User: The target is toxin CcdB from Mesorhizobium.

Target sequence: MARYDVFAGRVEGSYLLDVQSDLLDDFKTRVVIPLLPITMTPPPMRKLHPILEINGRKLIMATHLIATVPAKELGESRLNITRHHDDIVAALDMLFQGF

Starting antibody Fv, with VH and VL each numbered sequentially: VH: EVQLVESGGGLVKPGGSLKLSCTASGFTFSDYLMSWVRQTPEKRLEWVAFITNDGNAKYYPDTVKGRFTISRDNAENTLYLQMSSLKSEDTAIYYCARVDLGMGWYWGLGTTLTVSS VL: DIQMTQSPSSLSASLGGRVTITCKASQDIDGDVAWYQHKPGKGPRLLIHYADILQPGIPSRFSGSGSGRDYSFSISNLEPEDVATYYCLQYYDFPSFGAGTKLELK

Co-folded model of the target and the binder:
């Protein structure tokens, strides 16, 4: 598992984004954020809920739904979105620091 | 049925304080971001505050930052807006709003604040 | 802060007609525009978000378009229940609304 790996979500068309540091790769849990179809939610603000383009689809990062899950409940990684690092970090900063 | 009922509006003098409440029912309150939005007498809509579902992050426009505080009590299904240093331009109908994933925002009926000397 | 300049401030149109309302943002907002319908005594109703995504349960006679700074909202086949005030909202940054457009039937 690696930071910014993307896994299948619980709802069709949704995903889970791994935001946990690679330094913590041996933990039995992962910190994840849902990626939701843009048609499922109007975001309250873009800074907290960036829109990420993944395989030609626009997904909303539901940063306020950050959660810890058992690593064994995650399937195989579908892809990695390190290219979205700046947007992901800005959203995490917004969640934790409010700016 | 989703219900949002605001209360606590009234007439206040400039410089005064007032706390608005919004009681929620018909859904799991702690699952949702919540917001306050106001409609001025000129019929303009203005965003006032956001709060995350666990209450850990709060956001305000510059016009109210430092004067207004949004808070929530998830055990009592209640959203609050504490307002202080009130000005005449704060006169508005204040709506409680639920941010709804996939179905749009749900709005309450509003409660009226009048700030007048 | 991002300003939304909404035009026109009021409209009068015939049943079965078509109207178009515009919002211009003070900067590029990458399609982060929602359109709301507001009737007296009710909370605002979301019609469209992300410039052109129609909310579930909203009739297809409502539509949105635009990009960059320039956004449009249209109602075709106007019906009596469409009498309302309409607002655009940007959510690219901390949210802000246009000044509203009051729609009346002739």

All structures and binding outcomes here are computed, not measured.

The first step pairs VH Leu33→Asn with VL Tyr50→Arg. Leu33 rests against the target's His64, while Tyr50 contacts its Ile38, Ile51 and Lys58, hydrogen-bonding to the lysine. What happens?

Advisor: The pair is predicted to destabilize the complex greatly, and no reliable binding arrangement emerges. Both mutations give up hydrophobic surface, and arginine brings positive charge near the target's Lys58, so either could be responsible. The starting design remains the incumbent.

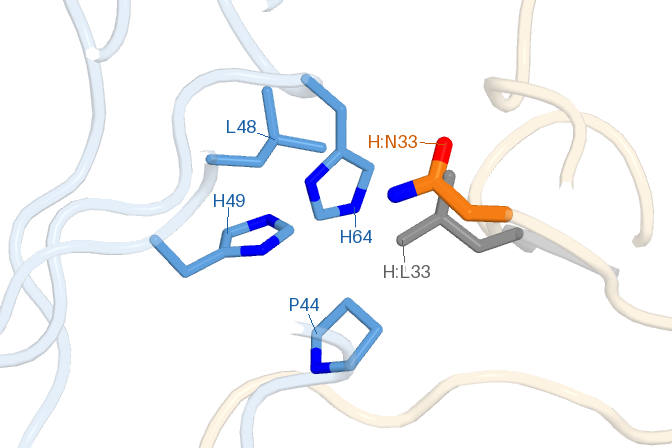
VH Leu33→Asn, overlaid on the earlier pose near target Pro44 and His64, with the old side chain gray, the new one orange and target residues blue. Here and below, any dashes link polar atoms that lie close in one sampled model; the text counts only contacts that most of the models share.

User: What about VH Leu101→Phe? This CDR-H3 leucine lies against the target's Thr41.

Advisor: A large destabilization is predicted, with no dependable pose. The rigid ring may be hard to accommodate among its present neighbors.

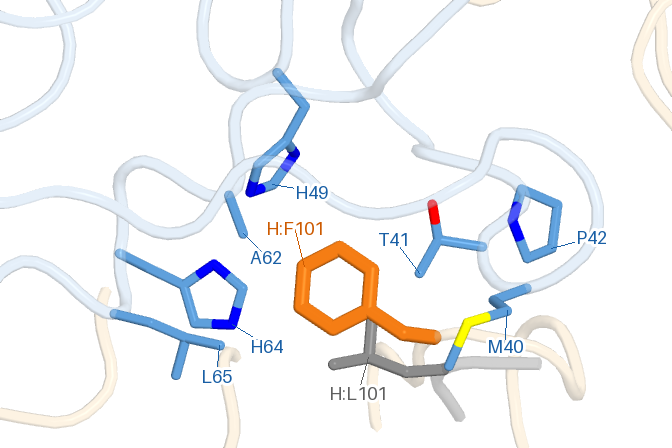
VH Leu101→Phe with target Thr41, His49 and His64.

User: Next are VH Gly104→Asn and VL Phe94→Glu. The glycine has no lasting target contact, and the phenylalanine touches the target's Met45 and Met94.

Advisor: These are also predicted to destabilize the complex severely, leaving its geometry uncertain. A charge would suit those methionines poorly, though losing glycine's flexibility could also disturb CDR-H3.

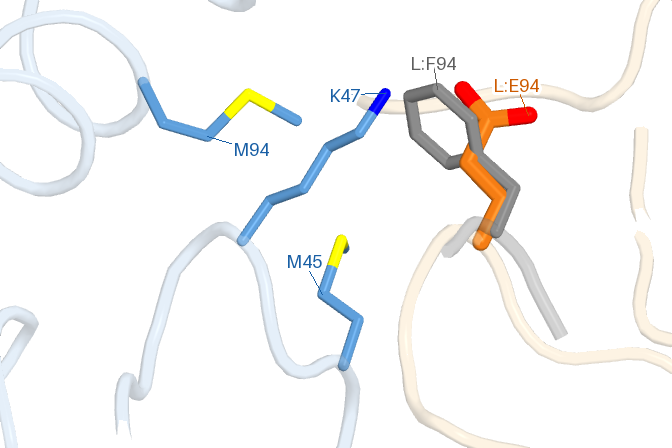
VL Phe94→Glu, overlaid on the earlier pose near target Met45 and Met94.

User: And VH Val99→Tyr together with VH Leu101→Phe? Val99 touches the target's Pro44, and Leu101 its Thr41.

Advisor: This combination is predicted to stabilize the complex and becomes the incumbent. Tyr99 keeps the Pro44 contact and hydrogen-bonds to the target's Thr41 and Pro42 backbone. Phe101 settles among the target's Leu36, His49, Ile60, Ala62, His64 and Leu65, and its backbone bonds to Thr41. VL Phe94 loses its hold on the methionines, while VL Pro95 meets target Met45. Since Phe101 alone was unfavorable, Tyr99 probably helps position the loop so that the ring reaches this largely hydrophobic pocket.

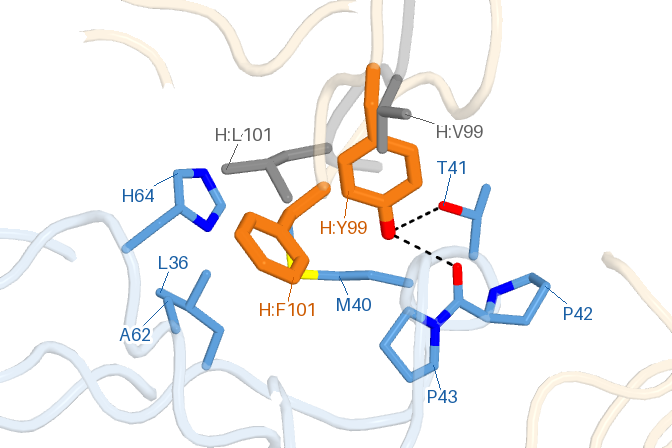
VH Val99→Tyr and Leu101→Phe with target Leu36, Thr41, Pro42 and His64.

User: From there, what do VH Asp31→Asn and VL Phe94→Tyr do? Asp31 grazes the target's Leu65, and Phe94 now only brushes its Met45.

Advisor: They are predicted to destabilize the complex markedly. Neither new residue holds a steady target contact, VH Tyr99 loses its bond to target Thr41, and VL Pro95 leaves target Met45. The harm may be indirect, and cannot be assigned to one mutation.

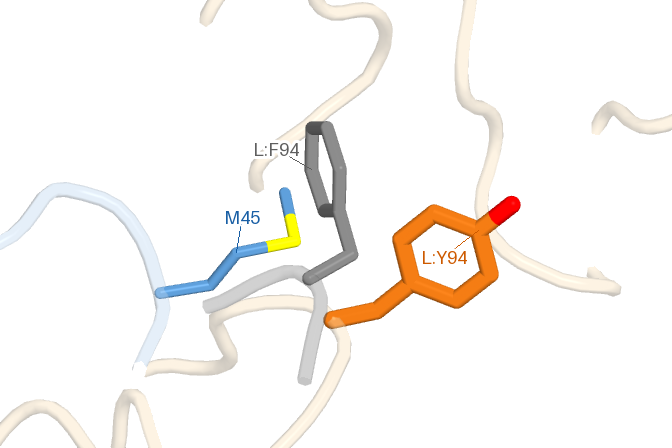
VL Phe94→Tyr beside target Met45.

User: Now take VH Asn53→Gln and VH Gly102→Glu. Asn53 lightly touches the target's His64 and Leu65, and Gly102 its Met40 and Thr41.

Advisor: Destabilization is the prediction, so the incumbent stays. Gln53 contacts His64 and hydrogen-bonds to its backbone, while Glu102 just skims Thr41. These contacts don't explain the decline.

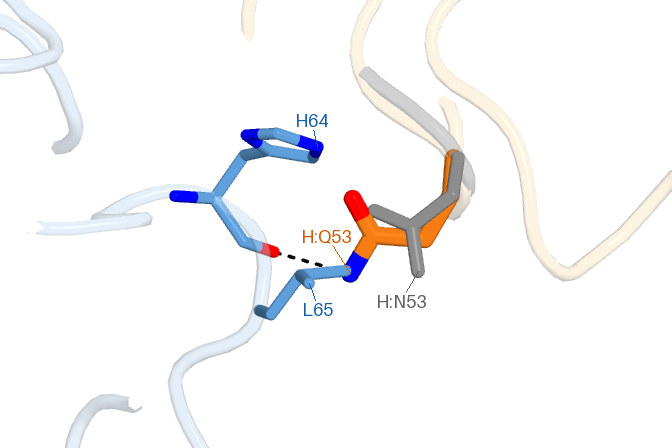
VH Asn53→Gln with target His64 and Leu65.

User: How about VH Thr52→Val with VL Tyr50→Phe? Thr52 sits against the target's His64, and Tyr50 against its Ile51 and Lys58.

Advisor: The step is predicted to destabilize the complex. Val52 trades His64 for the target's Leu95, and Phe50 contacts the target's Ile38, Pro43 and Ile51 but leaves Lys58. Each mutation removes a hydroxyl, and the new hydrophobic contacts apparently don't compensate.

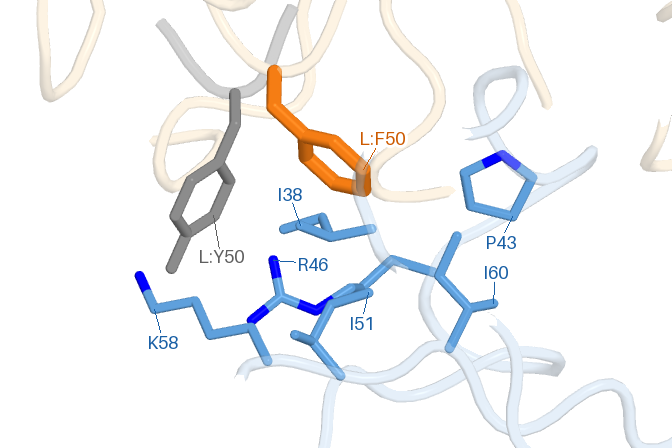
VL Tyr50→Phe with target Ile38, Pro43, Ile51 and Lys58.

User: What of VH Phe101→Ser? The ring occupies the target's pocket around Leu36, Ile60 and Ala62, and the backbone bonds to its Thr41.

Advisor: This is predicted to destabilize the complex sharply. Serine makes only glancing contact with the target's Met40, Thr41 and Pro42, and the backbone bonds disappear. It is probably too small and polar to fill the pocket.

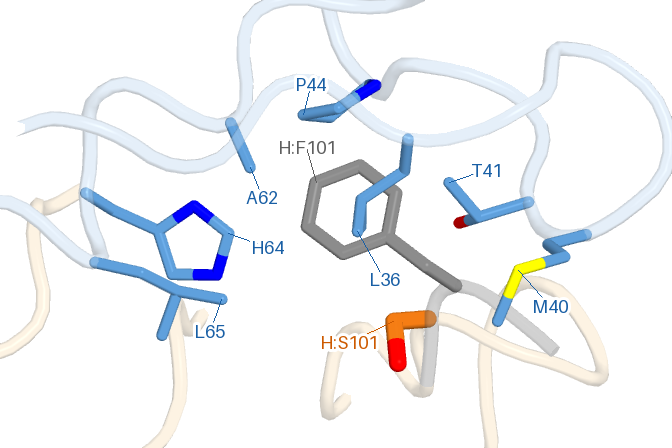
VH Phe101→Ser with target Leu36, Thr41, Ala62 and His64.

User: Then come VH Leu33→Phe and VH Phe50→Tyr. Both residues touch the target's Pro44, with Leu33 also reaching its His64 and Phe50 its Met45.

Advisor: The predicted result is a much less stable complex with no trustworthy pose. Both side chains grow beside the same proline, so crowding is plausible.

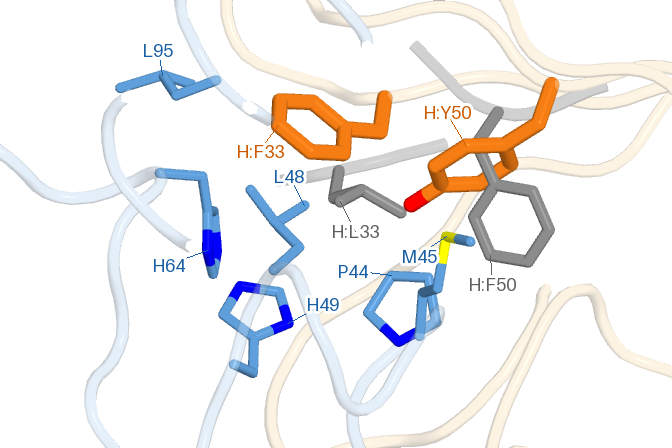
VH Leu33→Phe and Phe50→Tyr with target Pro44, Met45 and His64.

User: And VH Ala57→Tyr with VH Tyr99→Phe? Ala57 brushes the target's Leu95. Tyr99 lies on its Pro44 and bonds to Thr41 and the Pro42 backbone.

Advisor: Together they are predicted to destabilize the complex. Tyr57 gains contact with the target's Leu95 and Phe96. Phe99 touches Thr41 and Pro44 but cannot make the hydroxyl's bonds, and VH Phe101 loses a backbone bond to Thr41. That suggests the hydroxyl matters, although Tyr57 may share the blame.

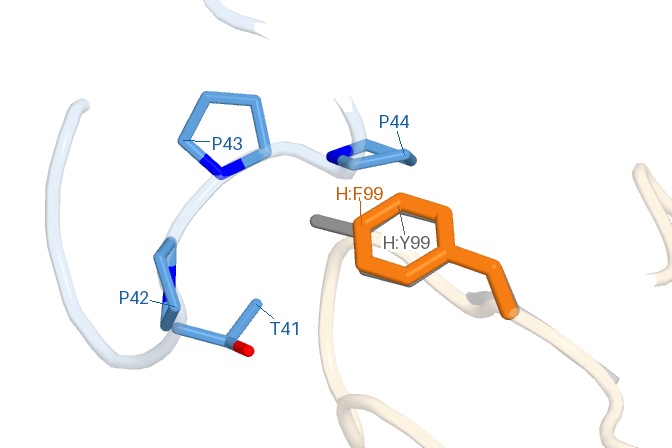
VH Tyr99→Phe with target Thr41, Pro42 and Pro44.

User: VL Tyr92 makes only faint contact with the target's Arg46 and Lys47. What does Tyr92→Thr do?

Advisor: It is predicted to destabilize the complex. Threonine makes the same faint contacts, so they offer no explanation. The ring might help maintain the shape of CDR-L3.

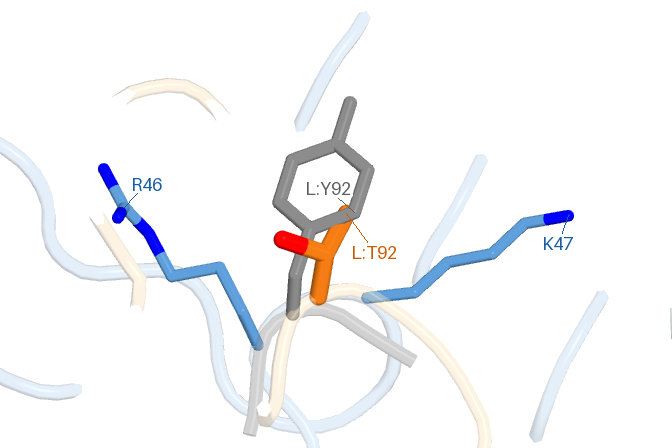
VL Tyr92→Thr with target Arg46 and Lys47.

User: What about VH Gly102→Glu by itself? The glycine still just grazes the target's Met40 and Thr41.

Advisor: Alone, it is predicted to stabilize the complex, giving a new incumbent. The backbone of Glu102 hydrogen-bonds to Thr41, while VH Tyr99 and Phe101 each give up a bond to that residue. No salt bridge appears, so the benefit may come from loop conformation. The result also implicates VH Gln53, alone or in combination, in the earlier paired decline.

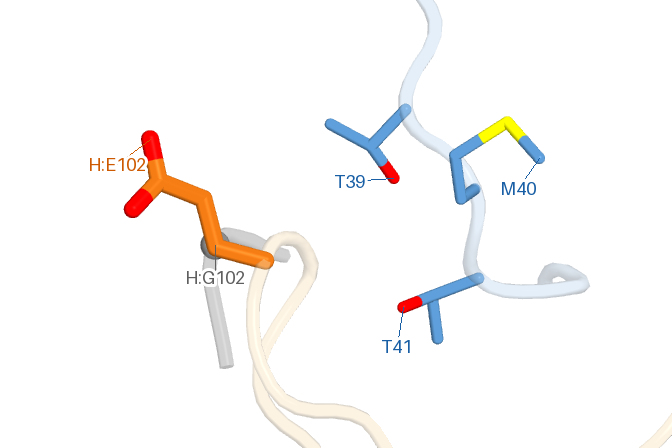
VH Gly102→Glu with target Thr39, Met40 and Thr41.

User: Next, VH Tyr59→Lys and VL Tyr91→Phe. Tyr59 contacts the target's Met45, Leu48 and Met94, bonding to the Met94 backbone. Tyr91 lies against its Pro42 and Pro43 and shares a backbone bond with Arg46.

Advisor: This step is predicted to destabilize the complex. Phe91 preserves its contacts, whereas Lys59 touches the target's Met45 and Phe99 but loses Leu48 and Met94, hydrogen bond included. Lysine is the likelier cause, being a poor match for that hydrophobic patch.

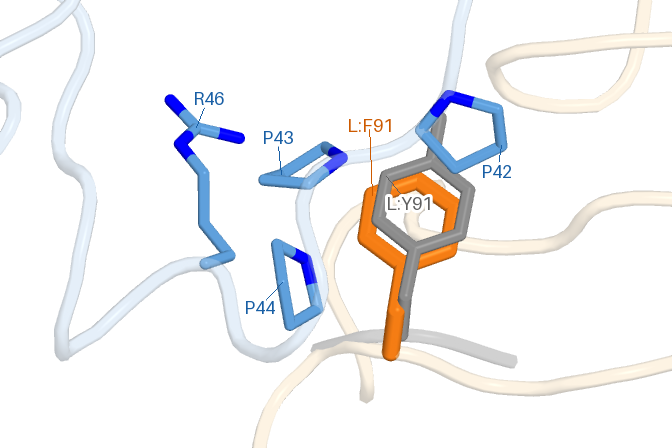
VL Tyr91→Phe with target Pro42, Pro43 and Arg46.

User: And VL Tyr91→Phe with VL Pro95→Phe? Tyr91 has those same contacts, and Pro95 touches the target's Met45.

Advisor: A major destabilization is predicted, and the binding mode becomes uncertain. Phe91 kept its contacts in the previous step, so suspicion falls on Phe95, which replaces a loop-constraining proline with a bulky side chain.

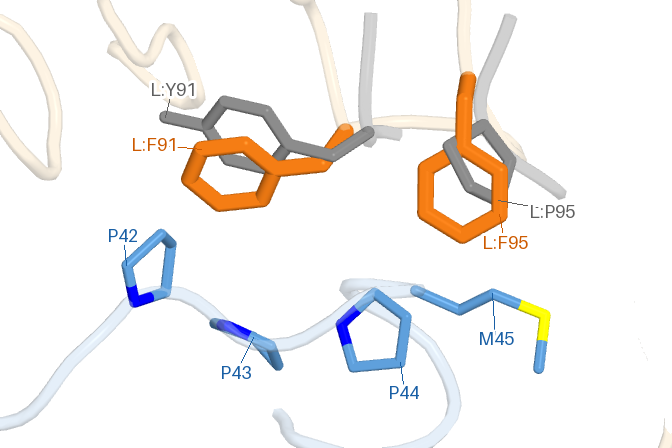
VL Tyr91→Phe and Pro95→Phe with target Pro42, Pro43 and Met45.

User: How do VH Met103→Glu and VL Asp52→Ser fare? Met103 skims the target's Thr41, and Asp52 has no persistent target contact.

Advisor: They are predicted to stabilize the complex, and both enter the incumbent. Glu103 still only skims Thr41, and Ser52 makes no steady contact. Moving a negative charge might help, but the contacts reveal neither a reason nor which mutation matters.

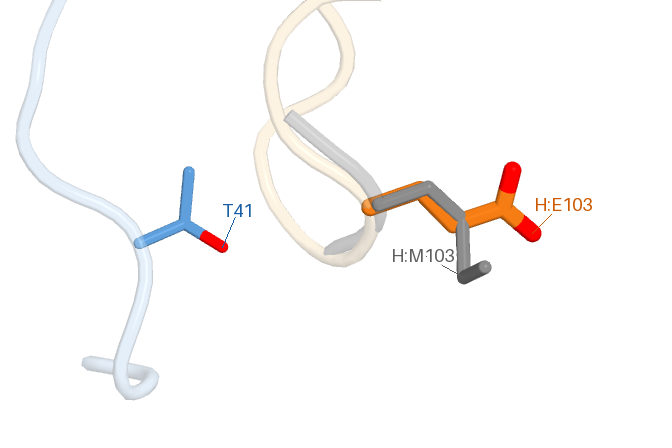
VH Met103→Glu beside target Thr41.

User: Now VH Phe50→Gln and VL Asp93→Arg. Phe50 rests on the target's Pro44 and Met45, and Asp93 forms a salt bridge with its Lys47.

Advisor: The prediction is that they destabilize the complex. Gln50 hardly reaches its former partners, and Arg93 touches Lys47 with a like charge. VL Tyr92 gains a hydrogen bond to that lysine, apparently too little to offset the lost packing and salt bridge.

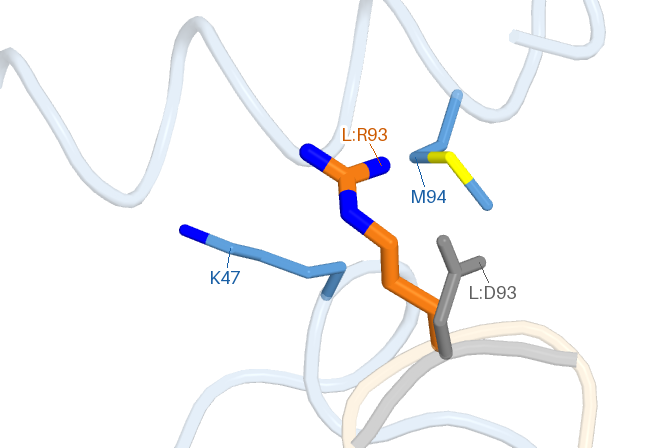
VL Asp93→Arg with target Lys47 and Met94.

User: What about VH Phe101→Tyr with VL Asp93→Leu? Phe101 contacts the target's Leu36, His49, Ile60, Ala62 and His64, with a backbone bond to Thr39. Asp93 pairs with its Lys47.

Advisor: They are predicted to destabilize the complex strongly. Tyr101 adds bonds to the target's Thr41 and Pro37 backbone but leaves His49, Ala62 and His64. Leu93 touches Lys47 without a salt bridge, and VH Thr52 and Asn53 lose target His64. Either the shifted ring or the missing charge could be costly.

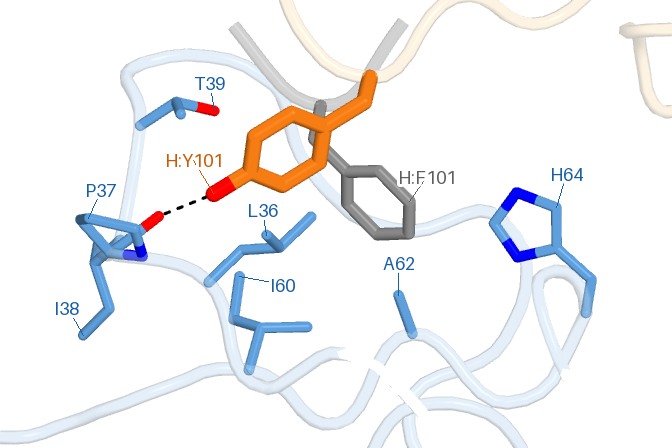
VH Phe101→Tyr with target Leu36, Pro37, Thr39 and Ile60.

User: And VH Phe101→Tyr alone, starting from the same pocket contacts?

Advisor: That is enough for a large predicted destabilization. Tyrosine touches the target's Leu36 and Thr39, keeping the backbone bond to Thr39, but loses the rest of the pocket. VL Tyr92 and Asp93 also lose contacts with target Lys47. The pocket seems unable to accommodate the hydroxyl.

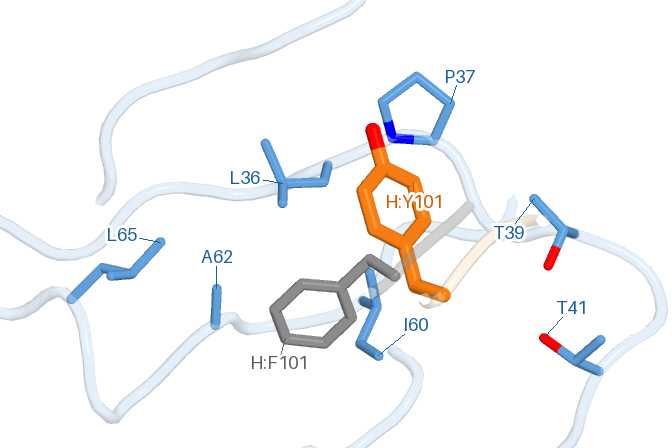
VH Phe101→Tyr with target Leu36, Thr39, Ile60 and Ala62.

User: Which design is best overall?

Advisor: The incumbent carries VH Val99→Tyr, Leu101→Phe, Gly102→Glu and Met103→Glu, plus VL Asp52→Ser. These are predicted to stabilize the complex greatly relative to the start, and the modelled interface is confident.

Final sequence: VH: EVQLVESGGGLVKPGGSLKLSCTASGFTFSDYLMSWVRQTPEKRLEWVAFITNDGNAKYYPDTVKGRFTISRDNAENTLYLQMSSLKSEDTAIYYCARYDFEEGWYWGLGTTLTVSS VL: DIQMTQSPSSLSASLGGRVTITCKASQDIDGDVAWYQHKPGKGPRLLIHYASILQPGIPSRFSGSGSGRDYSFSISNLEPEDVATYYCLQYYDFPSFGAGTKLELK

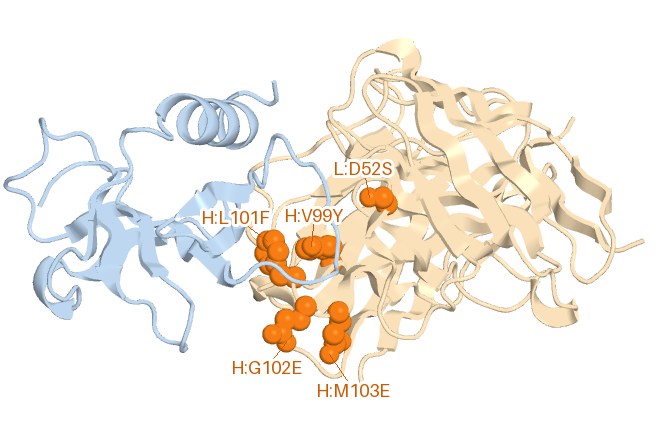
The final complex, with the target pale blue, the binder pale orange and side chains that differ from the start as orange spheres.

User: What does this target want from a binder?

Advisor: The predictions favor a grip on the target's loop from Thr39 to Lys47 and on the neighboring pocket of Leu36, His49, Ile60, Ala62 and His64. Phenylalanine at VH 101 fills that pocket when accompanied by VH Tyr99, which lies along the target's prolines and bonds to the Pro42 backbone. Glutamate is preferred to glycine at VH 102, where the backbone bonds to target Thr41.

The favored design also keeps aromatics at VH Phe50, Tyr59 and Trp105 and VL Tyr91 against the target's prolines and methionines, with VH Leu33 beside target His64. The acidic VL Asp32 and Asp93 meet the target's Arg46 and Lys47.

The predictions most clearly disfavor serine or tyrosine at VH 101, phenylalanine there without VH Tyr99, and threonine at VL 92. Paired mutations suggest, less firmly, avoiding extra bulk at VH 33, 50 and 53 or VL 95, charges against the target's methionines, and loss of the acid at VL 93.